Biochemist: The target is a HigA family addiction module antidote protein: MLQHAAHPGEVLKDELEELGITPTELARQIDVPANRMSQIIQGKRSITGDTALRLGHWFKTDPQFWMNLQAQFDLVAAQETAGETIQALPTRPTEQGASTQPR

The starting design is an antibody Fv: VH: QVQLVQSGAEVKKPGASVKVSCKASGYTSTDDISNWVRQAPRQGLEWMGMIWIGVGLIRYAQKFKDRVTMTRDTSTSTVYMELSSLRSEDTAVYYCARNYAVITPSNDKIYWGQGTLVTVSS VL: DIVMTQTPLSLSVTPGQPASISCRSSESLVRINGKTDLYWYLHKPGQPPQLLIYLVSNRASGVPDRFSGSGSGTDFTLKISRVEAEDVGVYYCMQSKFFRGTFGGGTKVEIK

A model of the two together, with the target as the first chain:
């Protein structure tokens, strides 16, 4: 089933609802300003490496999970904004008449 | 050519578990979503859960969350769905589906496995 | 889970005539990014389900332009401007908001 890429804040909100923990309480426990947490949950602020490390520690998961979600969201947003323009740009030249597998 | 091949049909008794595999070939995307959908006799399509392979996000339908486990083996391009505590109403054809996580006009294709019949009878 | 209610349960259509299928969700399908996670599928006997419409109104590759989707929020419609024999099957709306999918109950379309 096709799905549109999610902002990491949507995933975080969903996890907190399953656990019965408020965003404010999570922010307190990972030492992040409550306003920053609220903006992440609302999709208005990106997850940074610092926030990903704090979430990874709290959830006992690889912080890369959060960075992967953020990276996927950022690529989709860029594609929607500038995708056609970027596709019209040149690509790296390929050597004519030679193998594409150098030593 | 992308191809999804599921494990063969199974017959189970009530209370047992079943684990269905779905192997992808000819497919190199690391940012895929794999879904599991079933169809019981004379019934509609029923979504069971998903795994977002590259990210590692897993979600289950509420109906199944206590009985289903979905896993992946990225080294073999295989995903698994295990359903425990089987009942007669779990008799169905189980499908895996795989698609790129982000829909675009150039990437709106869903690949489907051939289906796996699981029969639960006493 | 979000409940998807589809009407009618079945539809018998004279070839060349229009058909319309309704789908209603128990809550808004609009996500934070403004996109609406509503999809339409056709399931023909002996075939896997086929994606027809994604994100409410976008026609999937290879789908004829006689198919169109519309709606917003909680109310959605699939229209077939002229039904053809190859359109026979069961149509499903499907939502995937919050990464948890739900199919509608299905609408069987037959030619009379």
């Amino acid at each position: 089933m096709l799905q549109h890429a999610a902002h990491p804040g949507e995933v975080l909100k969903d996890e907190l609802e399953e656990l019965g923990i408020t965003p404010t309480e999570l922010a307190r426990q990972i030492d992040v300003p409550a306003n920053r947490m609220s903006q992440i949950i609302q999709g208005k602020r990106s997850i940074t490496g610092d926030t990903a490390l704090r979430l990874g520690h709290w959830f006992k998961t690889d912080p890369q999970f959060w960075m992967n979600l953020q990276a996927q969201f950022d690529l989709v947003a860029a594609q929607e904004t500038a995708g056609e323009t970027i596709q019209a740009l040149p690509t790296r030249p390929t050597e004519q008449g030679a193998s594409t597998q150098p030593r | 050519q992308v191809q999804l091949v599921q494990s063969g049909a199974e017959v189970k008794k009530p209370g047992a578990s079943v684990k269905v595999s779905c192997k992808a070939s000819g497919y190199t995307s690391t940012d895929d979503i794999s879904n599991w959908v079933r169809q019981a006799p004379r019934q509609g399509l029923e979504w069971m859960g998903m795994i977002w392979i590259g990210v590692g996000l897993i979600r289950y339908a509420q109906k199944f969350k206590d009985r289903v486990t979905m896993t992946r083996d990225t080294s073999t391009s295989t995903v698994y769905m295990e359903l425990s505590s089987l009942r007669s109403e779990d008799t169905a054809v189980y499908y895996c589906a795989r698609n790129y996580a982000v829909i675009t006009p150039s990437n709106d294709k869903i690949y489907w496995g051939q289906g796996t019949l699981v029969t639960v009878s006493s | 889970d979000i409940v998807m209610t589809q009407t009618p349960l079945s539809l018998s259509v004279t070839p060349g005539q229009p058909a319309s299928i309704s789908c209603r969700s128990s809550e808004s399908l609009v996500r934070i990014n403004g996109k609406t996670d509503l999809y339409w599928y056709l399931h023909k006997p002996g075939q896997p389900p086929q994606l027809l419409i994604y994100l409410v109104s976008n026609r999937a590759s290879g789908v004829p332009d006689r198919f169109s989707g519309s709606g917003s929020g909680t109310d959605f419609t699939l229209k077939i401007s002229r039904v053809e024999a190859e359109d026979v099957g069961v149509y499903y709306c499907m939502q995937s908001k919050f990464f948890r999918g739900t199919f509608g109950g299905g609408t069987k379309v037959e030619i009379k």

How does it sit?

Structural biologist: All structures and binding changes here are computed predictions, not measurements. Numbering is sequential along each chain; H: and L: mark the antibody's heavy and light chains, and target residues have no prefix.

The target's N-terminal tail tucks between the two chains, with Met1 and Leu2 among largely hydrophobic side chains. CDR-H2 covers a helical patch of Val11, Phe65, Leu69 and Gln72, while H:Arg59 and L:Arg100 meet an acidic stretch of Asp14, Glu15 and Glu18. This design is our first template, replaced whenever a variant beats it.

Biochemist: What happens with H:Arg59 to Tyr, H:Ala101 to Phe, L:Asn33 to Phe and L:Lys35 to Ile?

Structural biologist: That is a much poorer predicted binder. It has no reliable pose to inspect, but the new side chains cannot reproduce the salt bridges from H:Arg59 to Asp14 and Glu15, or from L:Lys35 to Glu80. Phenylalanine also lacks the amide of L:Asn33, which hydrogen-bonds to His4. Any of these losses could contribute.

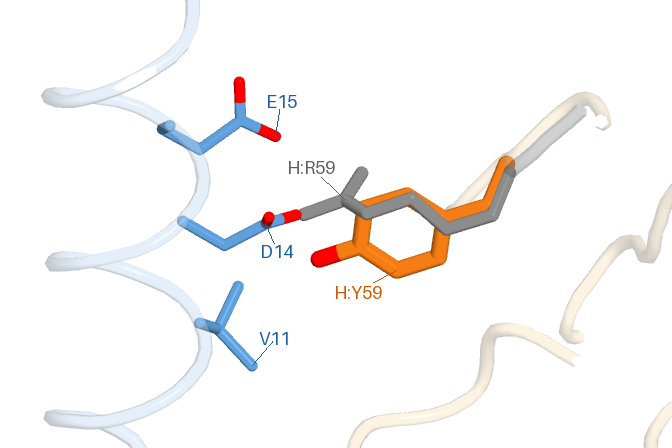
H:Arg59 to Tyr is overlaid on the earlier pose near Val11, Asp14 and Glu15, with the old side chain gray, the new one orange and target residues blue. In every panel, a dashed line is a polar contact in that particular model; the discussion ignores those that don't recur across predictions.

Biochemist: And H:Arg59 to Phe with L:Leu55 to Val?

Structural biologist: The modelled interaction gets weaker. Again the placement is uncertain. L:Leu55 only grazes His4 in the template, so removing the positive charge beside Asp14 and Glu15 seems the likelier cause.

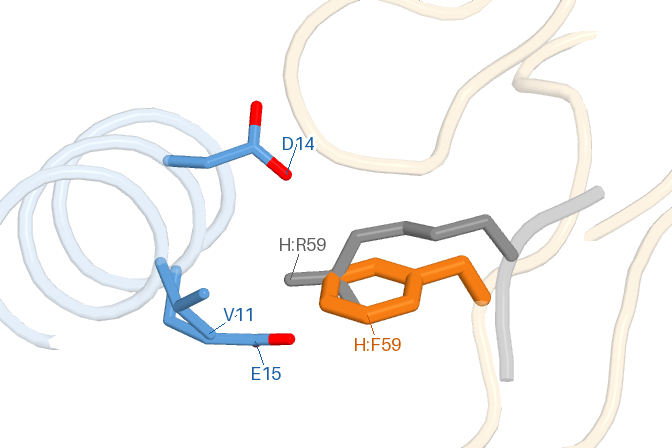
H:Arg59 to Phe is shown with Val11, Asp14 and Glu15.

Biochemist: What about L:Ser96 to Gly and L:Phe98 to Arg, in CDR-L3?

Structural biologist: The prediction is essentially unchanged, so the template stays. Glycine, like serine, only brushes the tail. The arginine gains salt bridges to Asp14, Glu17 and Glu18 without evident benefit, which the contacts don't explain.

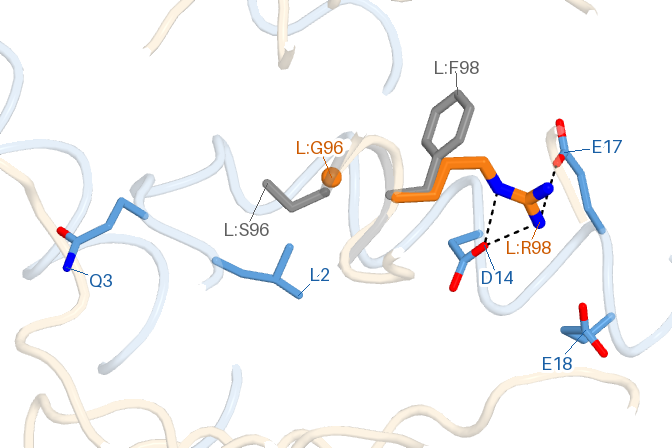
L:Phe98 to Arg and L:Ser96 to Gly appear with Leu2, Gln3, Asp14, Glu17 and Glu18.

Biochemist: In CDR-H2, how do H:Trp52 to Leu and H:Gly54 to Asn fare?

Structural biologist: They come out level in the prediction and aren't kept. Leucine holds Gln72 but gives up Leu69, and position 54 still hardly reaches Asn68. The large ring appears dispensable.

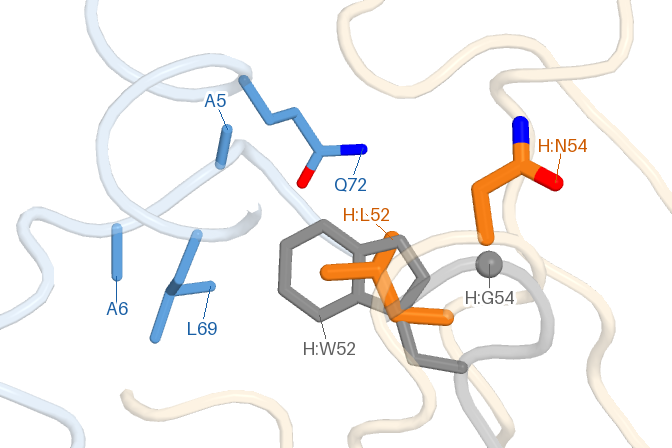
H:Trp52 to Leu and H:Gly54 to Asn are drawn with Ala5, Ala6, Leu69 and Gln72.

Biochemist: What does the round with H:Val102 to Ala and L:Phe99 to Tyr give?

Structural biologist: A better predicted binder, which becomes the template. Tyrosine keeps the ring against Ala6 and Val11, adds Ala5, and hydrogen-bonds to the Ala6 backbone, while its own backbone bonds to Gln3. In CDR-H3, alanine touches Gln79 and Glu80 as well as Val76, perhaps because a smaller residue lets the loop settle closer. Either substitution could be responsible.

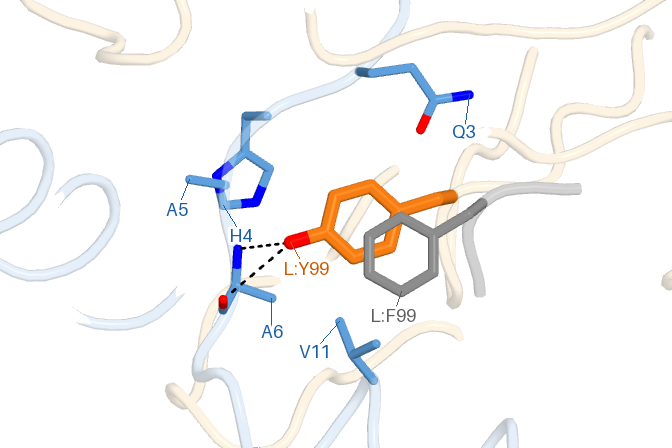
L:Phe99 to Tyr is shown beside Gln3, His4, Ala5, Ala6 and Val11.

Biochemist: Next, H:Ala101 to Leu with L:Arg31 to Ser?

Structural biologist: The modelled interaction holds steady, and the template is unchanged. Leucine rests against Gln3, His4, Ala5 and Val76, where alanine makes little contact. Serine, however, gives up arginine's salt bridge to Glu10 and its hydrogen bond to the His4 backbone. Gain and loss may cancel.

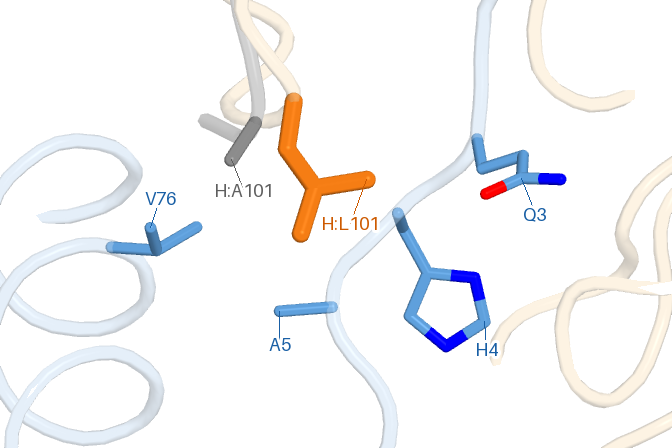
H:Ala101 to Leu appears among Gln3, His4, Ala5 and Val76.

Biochemist: What about H:Asn99 to Asp and L:Ser96 to Asp?

Structural biologist: The pair comes out behind in the prediction. In the template, both residues hydrogen-bond to the tail's backbone. Now the binder shifts, H:Asp99 has no stable partner, and L:Asp96 bonds to His4 instead. Negative charge is probably costly in this cleft.

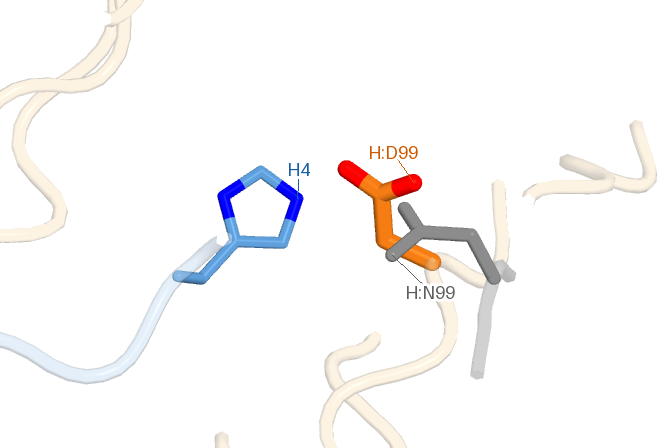
H:Asn99 to Asp is shown with His4, the old binder overlaid on the new pose.

Biochemist: And H:Arg59 to Lys with L:Tyr99 to Phe?

Structural biologist: This is a poorer predicted binder. Lysine still pairs with Asp14 and Glu15, but phenylalanine loses the hydrogen bonds to Gln3 and Ala6, and the pose moves. That suggests the tyrosine hydroxyl matters, though lysine may share the blame.

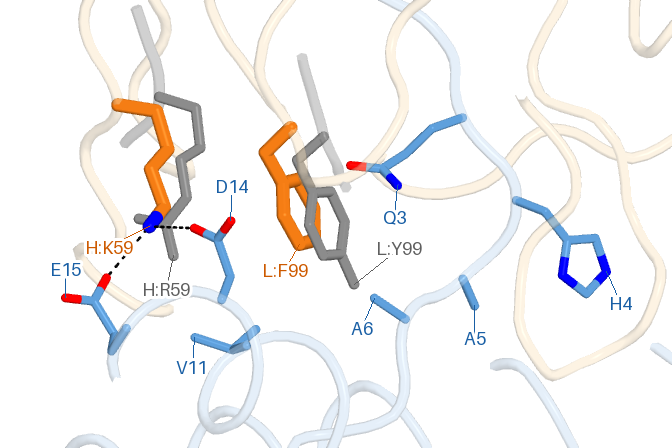
L:Tyr99 to Phe and H:Arg59 to Lys appear with Gln3, Ala6, Val11, Asp14 and Glu15.

Biochemist: How about H:Trp52 to Asn and H:Ala101 to Ile?

Structural biologist: The modelled interaction gets stronger, and both enter the template. Asparagine trades tryptophan's packing against Ala5, Leu69 and Gln72 for a hydrogen bond to Gln72. Isoleucine lies against Ala5, Gln72 and Val76, plausibly filling space that alanine leaves empty. Their contributions can't be separated.

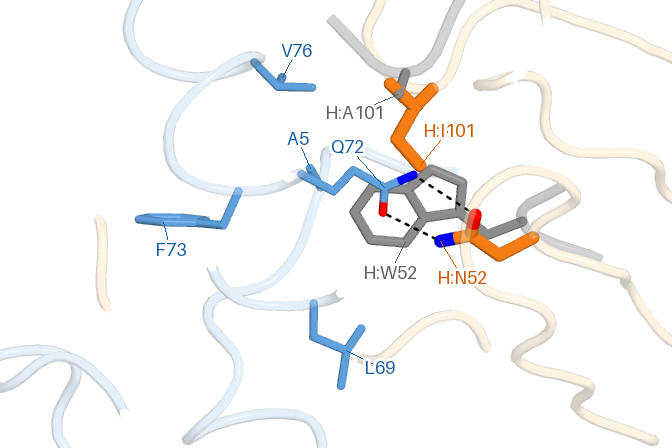
H:Ala101 to Ile and H:Trp52 to Asn are drawn with Ala5, Leu69, Gln72, Phe73 and Val76.

Biochemist: What follows from H:Ile33 to Val and H:Ile101 to Thr?

Structural biologist: The variant falls behind in the prediction. Position 33 only skims Gln3 either way. The smaller, more polar threonine keeps Gln72 but loses Ala5 and Val76, suggesting that this spot favors hydrophobic bulk.

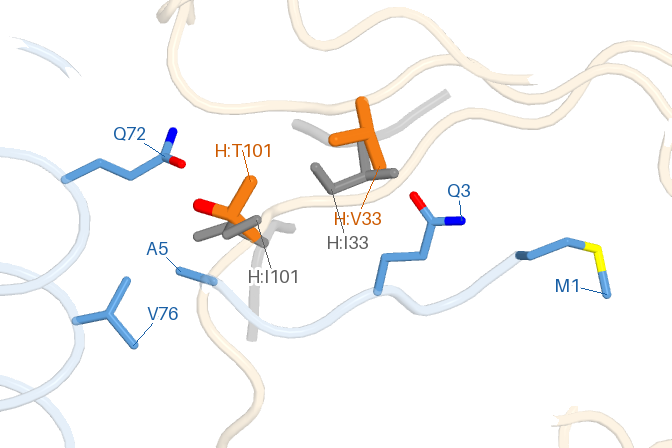
H:Ile101 to Thr and H:Ile33 to Val appear with Met1, Gln3, Ala5, Gln72 and Val76.

Biochemist: Over in CDR-L1, L:Ile32 to His and L:Lys35 to Asn?

Structural biologist: They make a poorer predicted binder. Histidine gains a hydrogen bond to the Gln42 backbone but leaves Glu10. The short, neutral asparagine loses lysine's salt bridge to Glu80 and its contact with His4, which may be the larger cost.

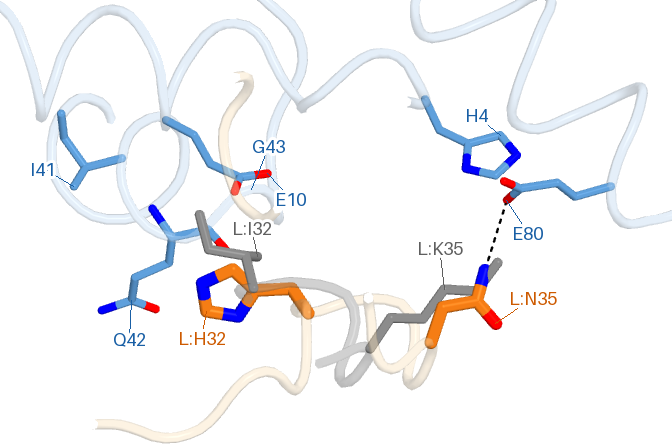
L:Ile32 to His and L:Lys35 to Asn are shown with His4, Glu10, Gln42 and Glu80.

Biochemist: And H:Asn99 to Leu with H:Ser106 to Asn, in CDR-H3?

Structural biologist: The modelled interaction gets much weaker. Leucine touches Leu2, but its side chain cannot replace asparagine's hydrogen bond to the Met1 backbone. Position 106 also loses its bond to Glu84. Extra hydrophobic contact apparently doesn't make up for these polar links.

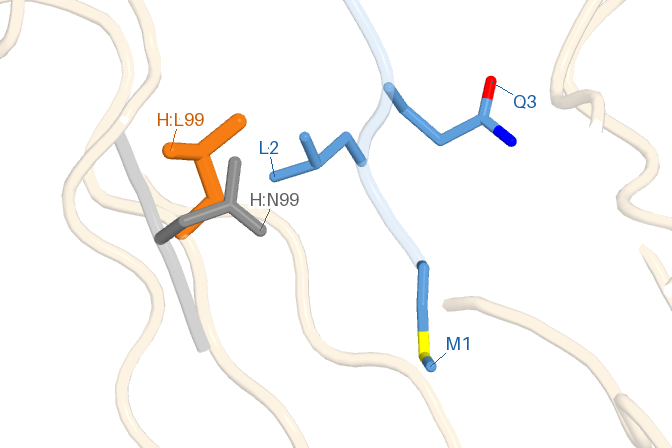
H:Asn99 to Leu is drawn beside Met1, Leu2 and Gln3.

Biochemist: What do H:Asp31 to Glu and H:Leu57 to Ile do?

Structural biologist: They come out behind in the prediction. Position 31 stays at the fringe of Gln72, and isoleucine keeps Val11 and Phe65 while adding Leu69. Elsewhere, H:Trp112 loses Met1 and L:Tyr99 loses Gln3, but the local contacts offer no clear explanation.

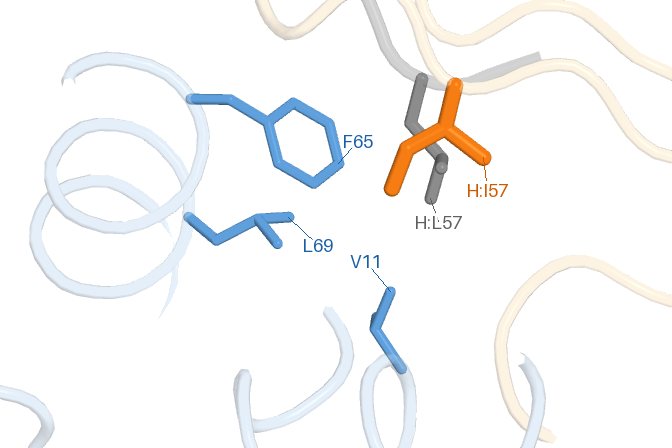
H:Leu57 to Ile appears with Val11, Phe65 and Leu69.

Biochemist: How does the round with H:Arg59 to His and L:Tyr99 to Ser go?

Structural biologist: It yields a far poorer predicted binder. With no dependable pose, I can only infer why. Histidine, mostly neutral, is an unlikely partner for Asp14 and Glu15, and serine lacks the ring that lies along Gln3, Ala5 and Ala6.

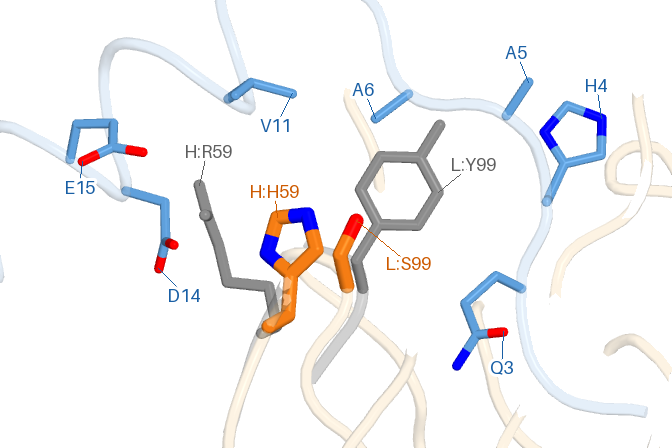
L:Tyr99 to Ser and H:Arg59 to His are overlaid on the earlier pose near Gln3, Ala5, Ala6, Asp14 and Glu15.

Biochemist: What about H:Asp32 to Tyr, H:Asp108 to Asn, L:Arg31 to Ser and L:Phe98 to Tyr?

Structural biologist: Together they come out ahead in the prediction and join the template. Their own contacts explain little: H:Tyr32 has no lasting contact, H:Asn108 grazes Leu2, L:Tyr98 stays against Glu10, and L:Ser31 drops arginine's hold on His4, Ala6 and Glu10. Elsewhere, H:Asn99 gains a hydrogen bond to the Gln3 backbone, and H:Ile101 pairs backbone to backbone with Ala5. Removing the aspartates might help CDR-H3 settle against this acidic target.

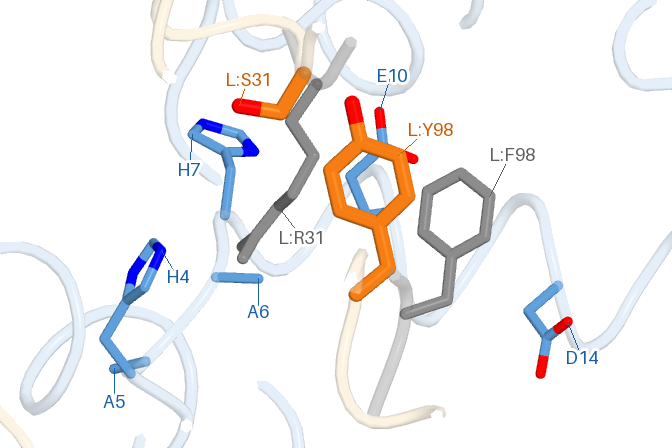
L:Arg31 to Ser and L:Phe98 to Tyr are shown with His4, Ala6, Glu10 and Asp14.

Biochemist: And H:Ile101 to Leu, L:Tyr98 to Met, L:Tyr99 to Val and L:Arg100 to Leu?

Structural biologist: The modelled interaction becomes far weaker. H:Leu101 and L:Met98 keep similar packing, so suspicion falls on the others. L:Val99 loses Ala5, Val11 and the hydrogen bond to Ala6, while L:Leu100 cannot form the salt bridge to Asp14. H:Tyr100 also lets go of Gln79.

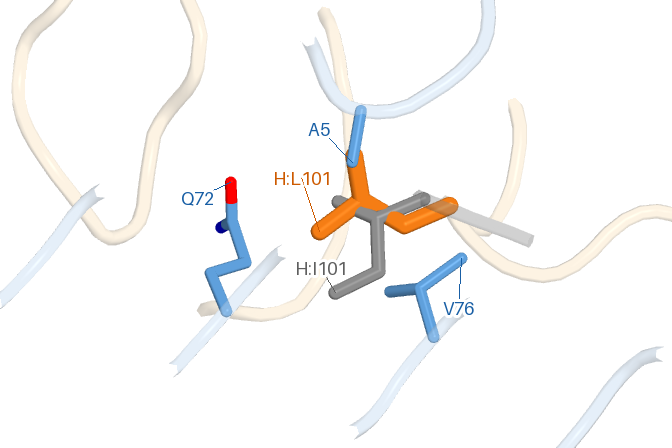
H:Ile101 to Leu is drawn with Ala5, Gln72 and Val76.

Biochemist: What comes of H:Asn35 to Val with H:Asn108 to Phe?

Structural biologist: A poorer predicted binder. Valine, in CDR-H1, still touches Met1 but cannot make asparagine's hydrogen bonds to Gln3 and the Met1 backbone. Phenylalanine scarcely reaches Leu2, so it seems to offer nothing in return.

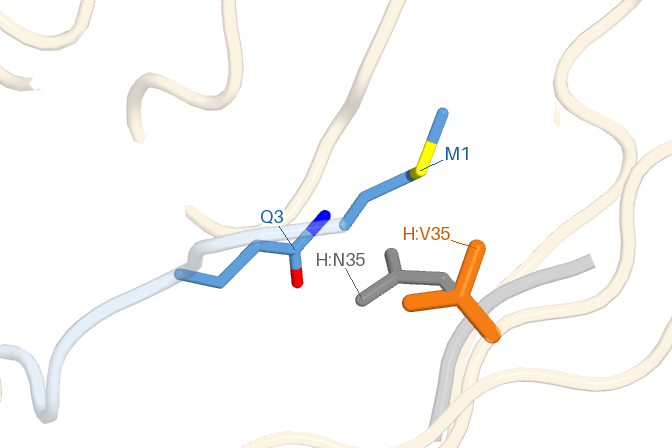
H:Asn35 to Val appears beside Met1 and Gln3.

Biochemist: And L:Ile32 to Ser with L:Tyr98 to His?

Structural biologist: The prediction is about even, so neither is kept. Packing against Glu10, Gln42 and Gly43 largely disappears, but the binder repositions, bringing H:Asn35 and H:Val37 against Leu2. Those new contacts may compensate.

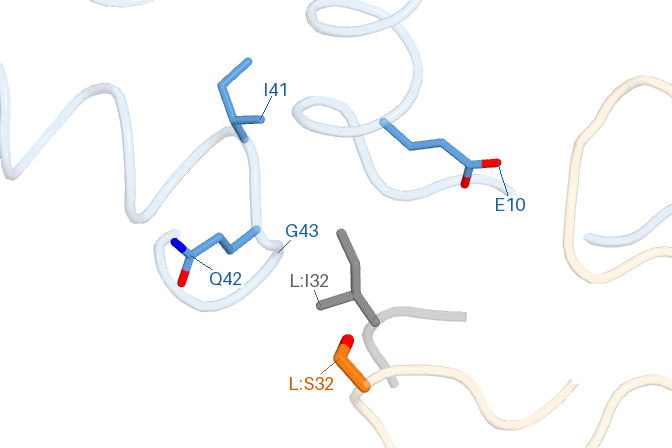
L:Ile32 to Ser is shown with Glu10, Ile41, Gln42 and Gly43.

Biochemist: Which design is best overall?

Structural biologist: The current template, a far better predicted binder than the start. It carries H:Asp32 to Tyr, H:Trp52 to Asn, H:Ala101 to Ile, H:Val102 to Ala, H:Asp108 to Asn, L:Arg31 to Ser, L:Phe98 to Tyr and L:Phe99 to Tyr.

Its sequence is: VH: QVQLVQSGAEVKKPGASVKVSCKASGYTSTDYISNWVRQAPRQGLEWMGMINIGVGLIRYAQKFKDRVTMTRDTSTSTVYMELSSLRSEDTAVYYCARNYIAITPSNNKIYWGQGTLVTVSS VL: DIVMTQTPLSLSVTPGQPASISCRSSESLVSINGKTDLYWYLHKPGQPPQLLIYLVSNRASGVPDRFSGSGSGTDFTLKISRVEAEDVGVYYCMQSKYYRGTFGGGTKVEIK

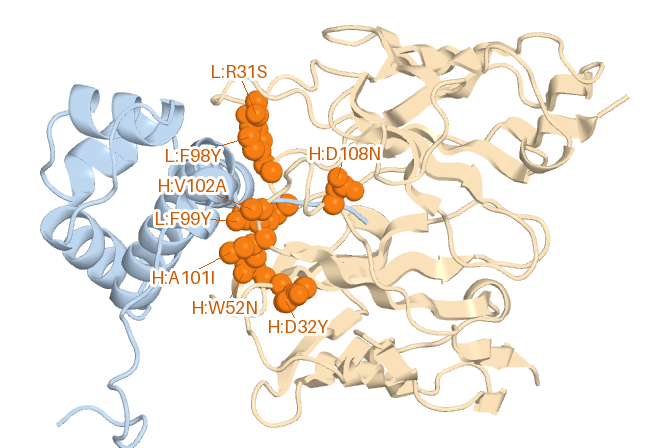
The final complex has the target in pale blue and the binder in pale orange, with side chains that differ from the start as orange spheres.

Biochemist: So what does this target want from a binder?

Structural biologist: Since the substitutions come in groups, each preference is an inference. The predictions favor a hydrophobic cleft for Met1 and Leu2, lined by H:Ile110, H:Trp112 and L:Tyr41, with neutral hydrogen-bonding partners for the tail at H:Asn35, H:Asn99 and L:Ser96. They also favor a ring with a hydroxyl at L:Tyr99, aliphatic bulk at H:Ile101 beside a small H:Ala102, and H:Asn52 facing Gln72, with H:Leu57 covering Val11 and Phe65. Positive charges at H:Arg59, L:Arg100 and L:Lys35 suit Asp14, Glu15 and Glu80, although further salt bridges don't necessarily help.

They disfavor removing those charges, shrinking L:Tyr99 or H:Ile101, and replacing the tail's neutral polar partners with acidic or purely hydrophobic side chains.